Designing a nanobody against replication protein A

The target is replication protein A from Methanococcus maripaludis, possibly a single domain of it: MNYKISELMPNLSGTINAEVVAAYPKKEFSRKDGTKGQLKSLFLKDDTGSIRGTLWNELADFEVKKGDIAEVSGYVKQGYSGLEISVDNIGIIEKSLEHHHHHH

The starting nanobody, numbered sequentially along its chain: QVQLQESGGGLVQAGGSLRLSCAASGSILSDNPTGWYRQAPGKQRELVAVIASGRTDYADSVKGRFTISRDNAKNTVYLQMDSLRPEDTAVYYCNAAQWYETVKLYWGQGTQVTVSS

Structure prediction before any mutation:
Amino acid sequence: MNYKISELMPNLSGTINAEVVAAYPKKEFSRKDGTKGQLKSLFLKDDTGSIRGTLWNELADFEVKKGDIAEVSGYVKQGYSGLEISVDNIGIIEKSLEHHHHHH
Amino acid sequence: QVQLQESGGGLVQAGGSLRLSCAASGSILSDNPTGWYRQAPGKQRELVAVIASGRTDYADSVKGRFTISRDNAKNTVYLQMDSLRPEDTAVYYCNAAQWYETVKLYWGQGTQVTVSS
């Protein structure tokens, strides 16, 4: 089900359409068995609010840039600094125009 | 300060019904998402039902049996629970999420629902 950010609650699974306000650098981490994991954090907004999203493991390699409009599906959880989405699927609805000159 | 208070829990036989109420001490419920959660012993808290902007959503395990509703005049949100099963036994909590740039969560103290076979 598609939601606005201001409709999100803990433990909800759903989809939002949001602008990527920031896409932070991919980070690696080590698990107890010595294998590596990775994540990429996003800061997402719509006309109702903003929320952090986390792209885990293979999803951290997904190409996403500031200004993209994305469809983000995931699980909402209480994080340390508020609600966040653990992303399980992401797609770009509209690519950013910021990587080109601003409208000639 | 906003306070949420649940009521309506109790002991009921399987197949029976209960109606839970969540009353707010302020007018938080008119424009803020409100949800019912439950937590059984030894399990993680789970979302049962949510109401926001006139839309509702339910956990798969309760669809068709539970109905969330809101009475803005009474500043109260309800959970009608029908066709109750022993696995519905849990403490039920209401929560309201107030979004001002970031979210502030308000939790009630919980009400026990026990469904006997």

Every structure and outcome here is a computed prediction, not an experimental measurement.

The first design changes the nanobody's Ser53 to Tyr in CDR2 and Asn95 to Trp in CDR3. Predicted affinity falls. Ser53 only grazes the target's Glu7, and Asn95 rests against its Met9. The large rings may crowd this patch, but the variant has no reliable pose to show it. The starting sequence remains the working design.

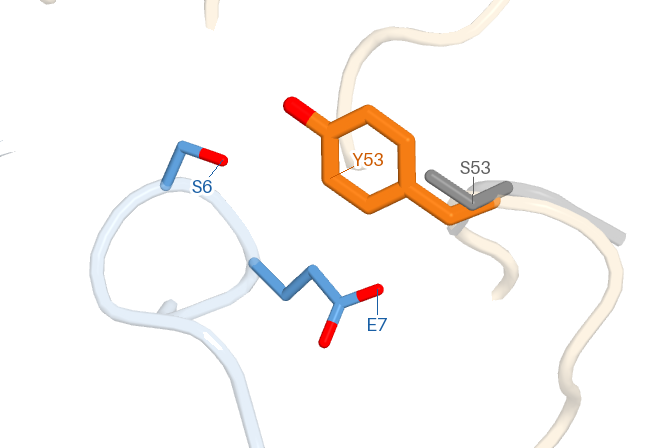
Ser53 to Tyr, overlaid on the earlier pose near target Ser6 and Glu7, with the old side chain gray, the new one orange and target residues blue. Only one of the repeated predictions is pictured each time, with dashes for its possible hydrogen bonds; the description keeps to bonds found in a majority of the models.

Changing Leu105 to Val in CDR3 is predicted to diminish binding. Leucine packs against the target's Pro10, while the valine version finds no dependable placement. Valine is just as nonpolar but shorter, so it may lack the reach.

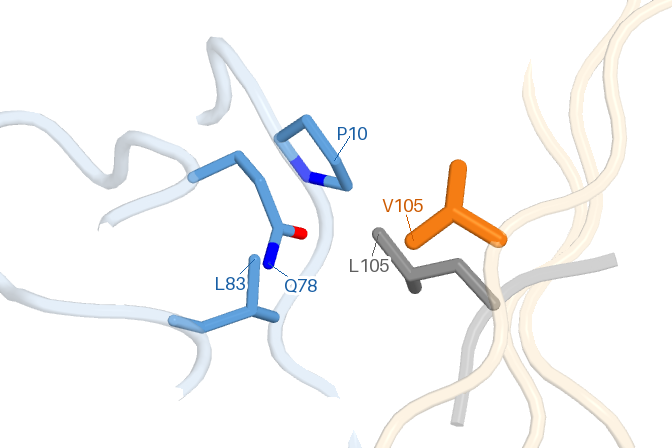
Leu105 to Val beside target Pro10, Gln78 and Leu83.

Next come Thr34 to Ile and Gly35 to Asp in CDR1, with Arg55 to Gln in CDR2. The combination underperforms in silico and yields no trustworthy pose. The CDR1 residues lie at the edge of the target's Met9, while Arg55 touches its Met1, hydrogen bonds to the Asn2 backbone and forms a salt bridge with Glu7. Glutamine cannot supply that charge, though any of the changes could be responsible.

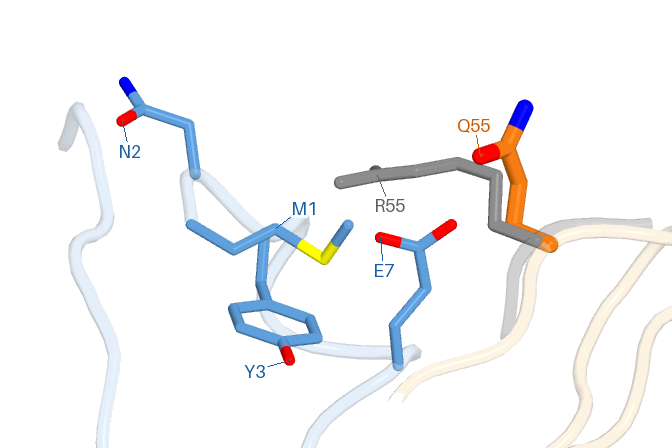
Arg55 to Gln, overlaid on the earlier pose by target Met1, Asn2, Tyr3 and Glu7.

With Pro33 to Lys and Gly35 to Tyr, both in CDR1, predicted affinity drops. Pro33 sits against the target's Glu7 and Met9, and Gly35 just brushes Met9. The variant's placement is uncertain; losing the rigid proline or adding bulk at the glycine could each disturb the fit.

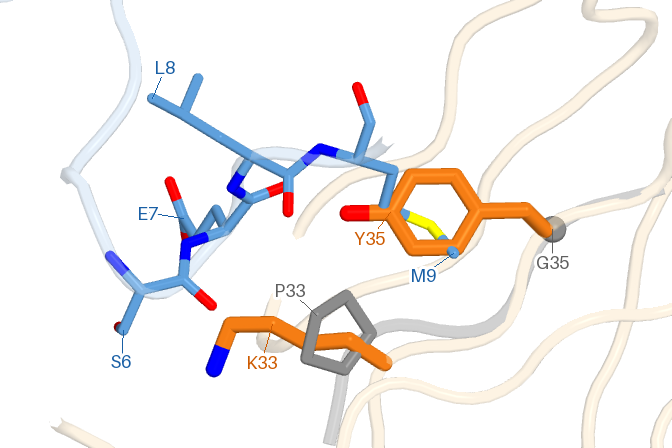
Pro33 to Lys and Gly35 to Tyr, overlaid on the earlier pose along target Ser6 to Met9.

Another design combines Thr56 to Glu and Asp57 to His in CDR2 with Glu101 to Pro in CDR3. It is predicted to diminish binding. Asp57 touches the target's Met1 and hydrogen bonds to its Tyr3, whereas Thr56 and Glu101 only skim target Met1 and Ser50, respectively. Losing the acid near Tyr3 may matter, but no clear pose emerges to check this.

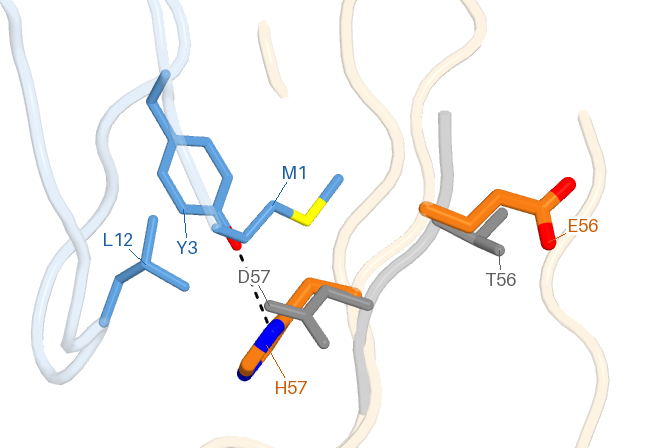
Asp57 to His and Thr56 to Glu near target Met1, Tyr3 and Leu12.

Gly35 to Leu in CDR1, Arg55 to Val in CDR2 and Val103 to Pro in CDR3 together underperform in silico. The design adds bulk beside the target's Met9, removes the charge paired with its Glu7, and constrains the backbone where Val103 meets its Leu83. With no settled pose, these effects cannot be separated.

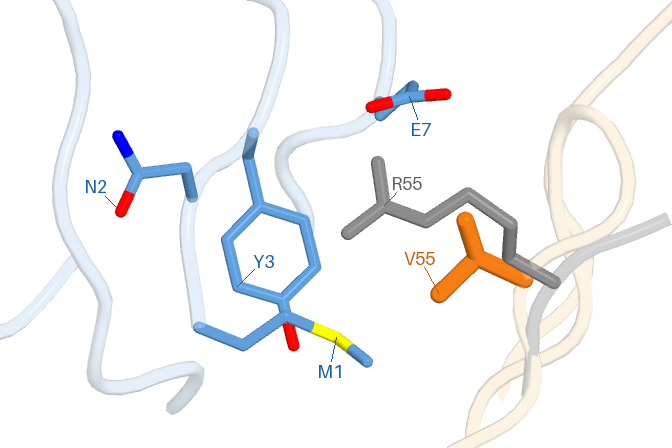
Arg55 to Val, overlaid on the earlier pose by target Met1, Asn2, Tyr3 and Glu7.

Changing Ala52 to Pro in CDR2 is predicted to boost binding. Alanine contacts only the target's Glu7, while proline also reaches Tyr3 and Leu12. Its nonpolar ring probably fills this spot better and may stiffen the loop. The nanobody's Ser53 now leans on Glu7, and its Glu101 pairs backbone to backbone with target Ser50. The gain comes despite losing the Arg55 salt bridge, the Asp57 hydrogen bond and the Asn95 contact with Met9. This becomes the working design.

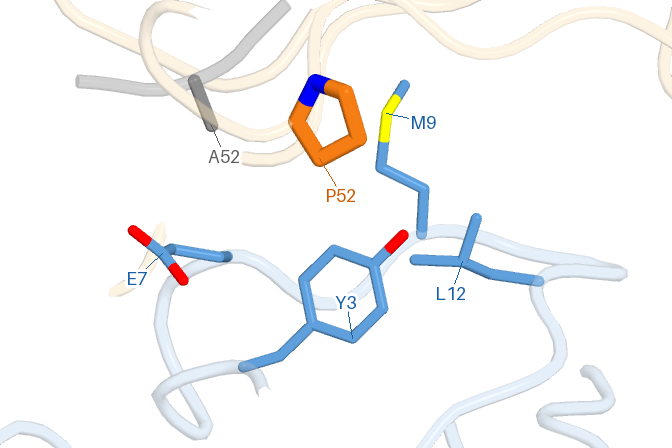
Ala52 to Pro among target Tyr3, Glu7, Met9 and Leu12.

When Leu105 changes to Ile in CDR3, predicted affinity falls sharply. Leucine now nestles against the target's Pro10, Gln78 and Leu83, but the isoleucine version cannot be placed with confidence. The residues are the same size, which points to shape: like valine, isoleucine branches right next to the backbone.

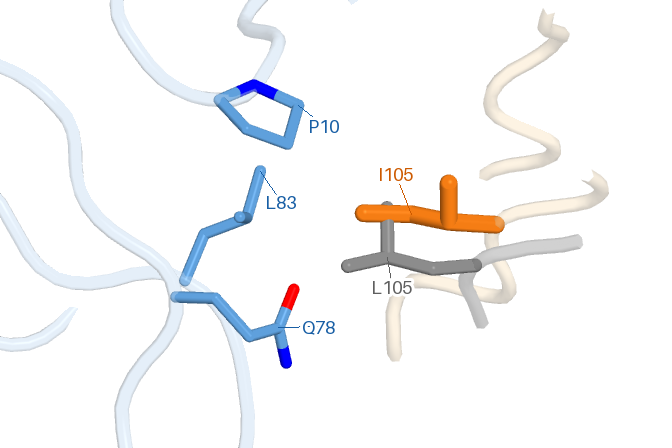
Leu105 to Ile beside target Pro10, Gln78 and Leu83.

Trp99 to Ser, also in CDR3, is predicted to diminish binding greatly. Tryptophan lies against the target's Ile5, Ser6, Leu8 and Leu83 and hydrogen bonds to the backbone of Ser6 and Leu8. Serine leaves no convincing pose, probably because it is too small to cover this largely nonpolar patch.

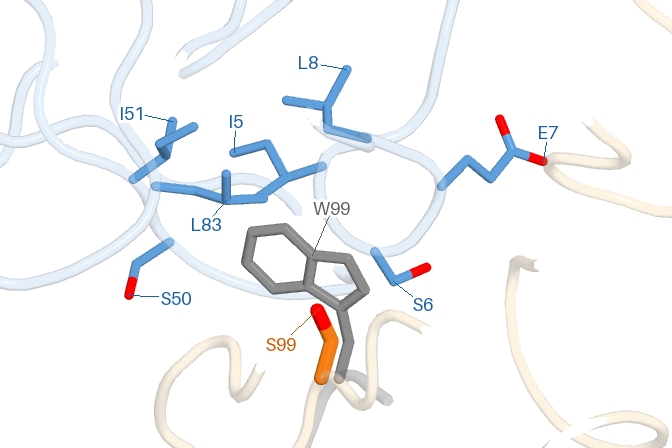
Trp99 to Ser, with nearby target residues including Ile5, Ser6, Leu8 and Leu83.

Pairing Asn32 to His in CDR1 with Asp57 to Glu in CDR2 gives a design that outperforms in silico. Position 32 has no lasting target contact either way. Position 57 stays peripheral, its light touch shifting from the target's Tyr3 and Leu12 to Met1 and Tyr3. Elsewhere, Ser53 gains a hydrogen bond to target Glu7 and Arg55 recovers its salt bridge, while Trp99 loses its packing on Leu8 and Glu101 its backbone bond to Ser50. The benefit may be indirect, and both changes enter the working design.

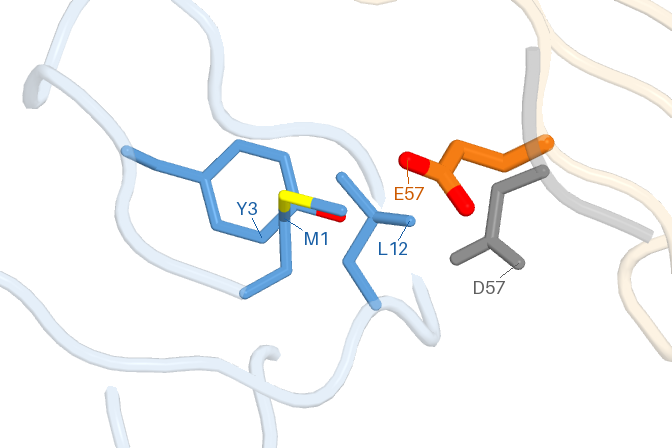
Asp57 to Glu near target Met1, Tyr3 and Leu12.

Thr34 to Gly in CDR1 and Leu105 to Phe in CDR3 send predicted affinity steeply down. Thr34 hardly meets the target's Met9, whereas Leu105 fits against its Pro10, Gln78 and Leu83. The variant has no reliable pose. Glycine might loosen CDR1, or the aromatic ring might not fit.

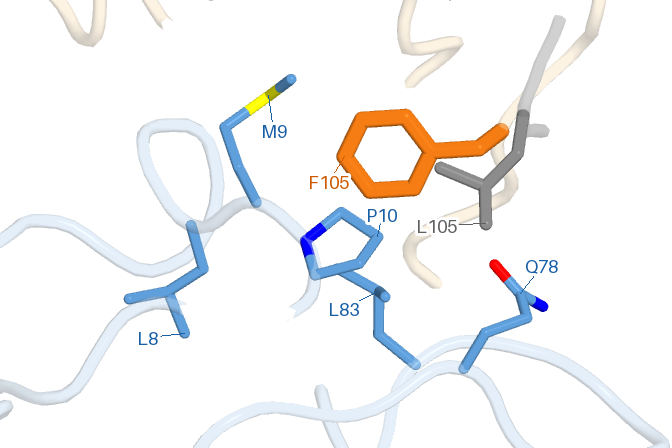
Leu105 to Phe beside target Leu8, Met9, Pro10, Gln78 and Leu83.

A design with Gly35 to Val in CDR1, Ser53 to Gln in CDR2 and Leu105 to Val in CDR3 underperforms badly in silico. It adds a side chain near the target's Met9, replaces the serine bonded to its Glu7 and shortens the residue on its Pro10. No dependable pose results. Val105 has already been unfavorable alone, but the other changes may contribute.

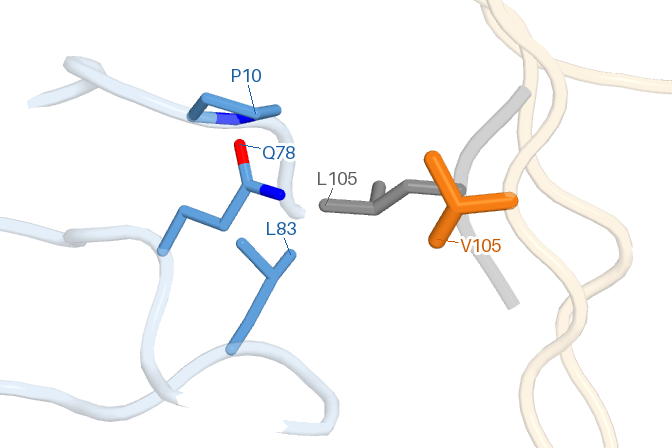
Leu105 to Val, overlaid on the earlier pose by target Pro10, Gln78 and Leu83.

On its own, Leu105 to Phe is predicted to diminish binding severely. Leucine's contacts with the target's Pro10, Gln78 and Leu83 give way to an uncertain placement, so this change needs no help from Gly34 to do harm. Taken with valine and isoleucine, it suggests that the site selects for leucine's shape.

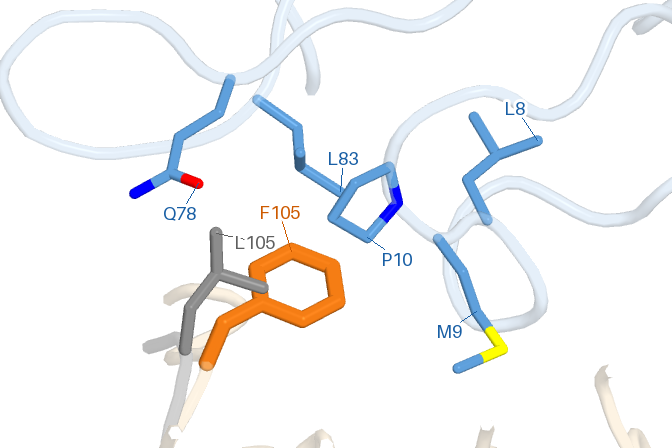
Leu105 to Phe near target Pro10, Gln78 and Leu83.

Within CDR3, the next design changes Tyr100 to Arg, Val103 to Ala and Lys104 to Thr. Predicted affinity rises. Arg100 skims the target's Thr48, as tyrosine does, and also Gly49. Ala103 keeps valine's contact with Leu83 but gives up Gly82, and position 104 stays clear of the target. Trp99 gains packing on Leu8 and Leu83 and a hydrogen bond to the Ser6 backbone, so the loop may seat it better. Meanwhile, framework Arg45 loses its bond to target Gln78, and Arg55 loses its Tyr3 contact and Glu7 salt bridge. All three changes join the working design.

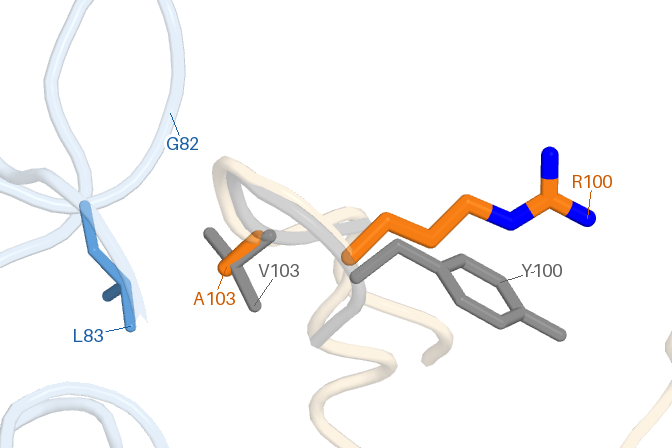
Val103 to Ala and Tyr100 to Arg, with target Gly82 and Leu83.

Changing Arg100 to Leu leaves predicted affinity about level. Arginine brushes the target's Thr48 and Gly49, leucine only Thr48, and the nanobody's Arg55 regains contact with target Tyr3. Positive charge seems unimportant at this outlying CDR3 position. The working design keeps arginine.

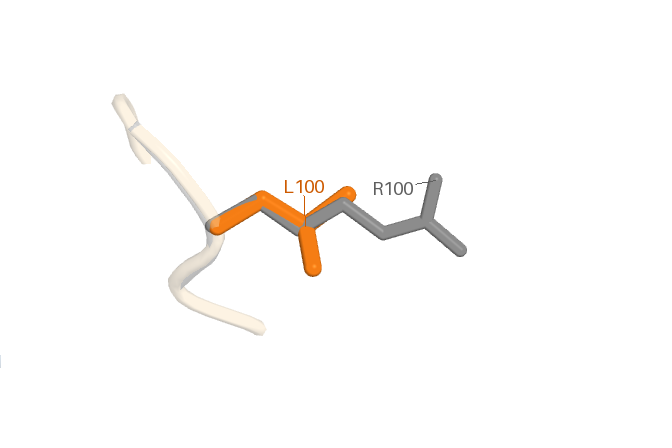
Arg100 to Leu, with no target residue close enough to be drawn.

Ile51 to Leu in CDR2, with Ala97 to Gly and Ala103 to Val in CDR3, is predicted to diminish binding. Position 51 still grazes the target's Met9 and position 103 still meets its Leu83, but glycine loses alanine's faint contact with Leu8. Glu57 shifts its packing from target Tyr3 to Leu12, and Trp99 loses its packing and hydrogen bond at Leu8. A less well seated tryptophan is a plausible cause.

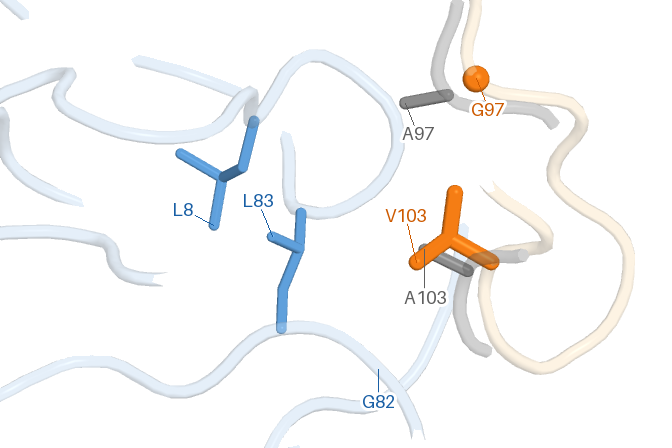
Ala103 to Val and Ala97 to Gly near target Leu8, Gly82 and Leu83.

Combining Pro33 to Val and Thr34 to Tyr in CDR1 with Glu101 to His in CDR3 makes predicted affinity plunge. Pro33 rests on the target's Glu7 and Met9, with Thr34 at the fringe of Met9. Glu101 packs against target Ser50 and hydrogen bonds to it, including through the backbone. The variant has no clear pose, and either loop could be the cause.

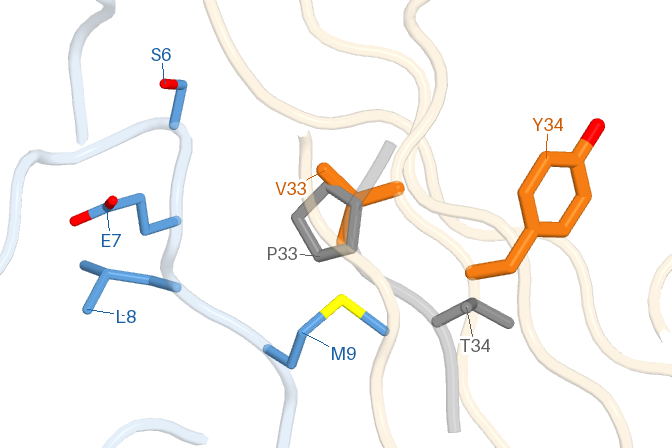
Pro33 to Val and Thr34 to Tyr along target Ser6 to Met9.

Glu57 to Tyr in CDR2 underperforms by a wide margin in silico. Glutamate packs against the target's Tyr3 and hydrogen bonds to it, while tyrosine lies on Leu12 instead. The nanobody's Pro52 loses contact with Tyr3 and Glu7, and Ser53 loses its bond to Glu7. The ring seems to displace CDR2, a cost that new contacts from Arg45 to target Asn11 and Asn95 to target Met9 do not offset.

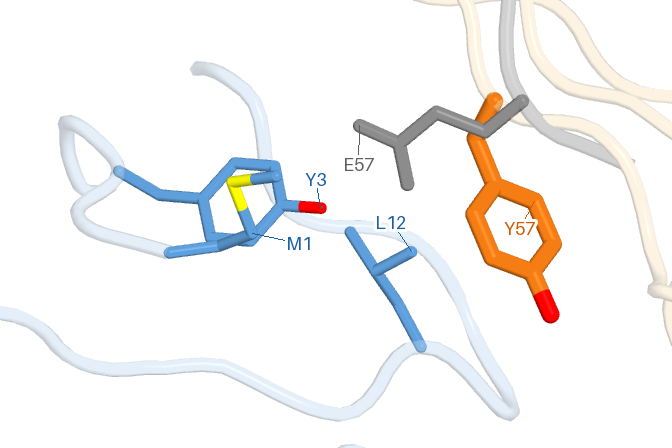
Glu57 to Tyr near target Met1, Tyr3 and Leu12.

Arg55 to His in CDR2 and Trp99 to Phe in CDR3 are predicted to diminish binding strongly. Histidine keeps the contact with the target's Met1. Phenylalanine still covers Ile5, Ser6, Leu8 and Leu83, but it lacks tryptophan's ring NH, and the hydrogen bonds to the target backbone disappear. Ser53 also loses its bond to Glu7, and Glu57 shifts its packing from Tyr3 to Leu12. Aromatic bulk alone may be insufficient at 99, though His55 could share the blame.

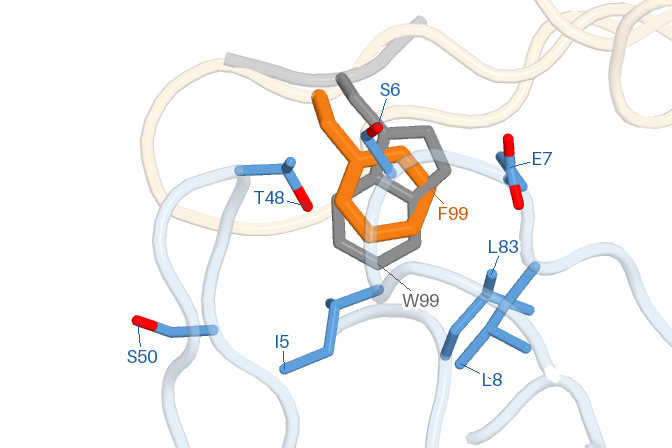
Trp99 to Phe, with nearby target residues including Ile5, Ser6, Leu8 and Leu83.

The best design overall carries Asn32 to His, Ala52 to Pro, Asp57 to Glu, Tyr100 to Arg, Val103 to Ala and Lys104 to Thr. It far outperforms the start in silico, and its interface is predicted with confidence.

Its sequence is: QVQLQESGGGLVQAGGSLRLSCAASGSILSDHPTGWYRQAPGKQRELVAVIPSGRTEYADSVKGRFTISRDNAKNTVYLQMDSLRPEDTAVYYCNAAQWRETATLYWGQGTQVTVSS

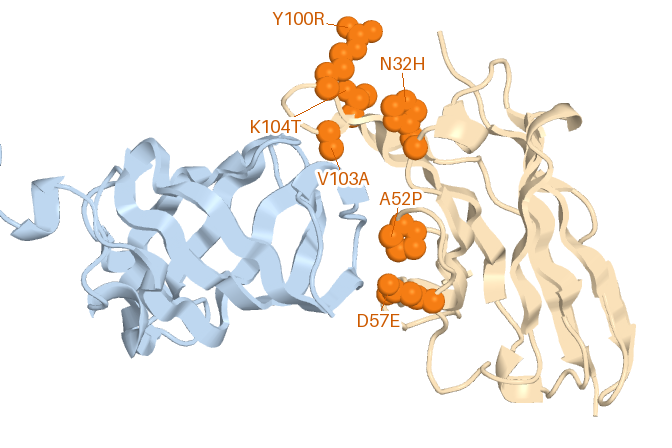
The whole final complex, with the target pale blue, the nanobody pale orange and the changed side chains as orange spheres.

On this target, the predictions favor a CDR3 with tryptophan at 99, combining broad nonpolar contact with hydrogen bonds to the target's Ser6 and Leu8 backbone, and leucine at 105, against its Pro10, Gln78 and Leu83. In CDR2 they favor proline at 52, beside target Tyr3, Glu7 and Leu12, a small hydrogen bonding residue at 53 for Glu7, and an acidic one at 57 for Tyr3. Pro33 and Glu101 contact the target too, although neither is tested alone. The unchanged Tyr37, Arg45, Leu47, Val50 and Trp107 line the target's stretch from Met9 to Leu12.

Position 100 tolerates either arginine or leucine, and the best design does without a salt bridge from Arg55. The predictions argue against valine, isoleucine or phenylalanine at 105, against tyrosine at 57 and against shrinking Trp99. Larger residues at Gly35 also look risky, though that evidence comes only from combined changes.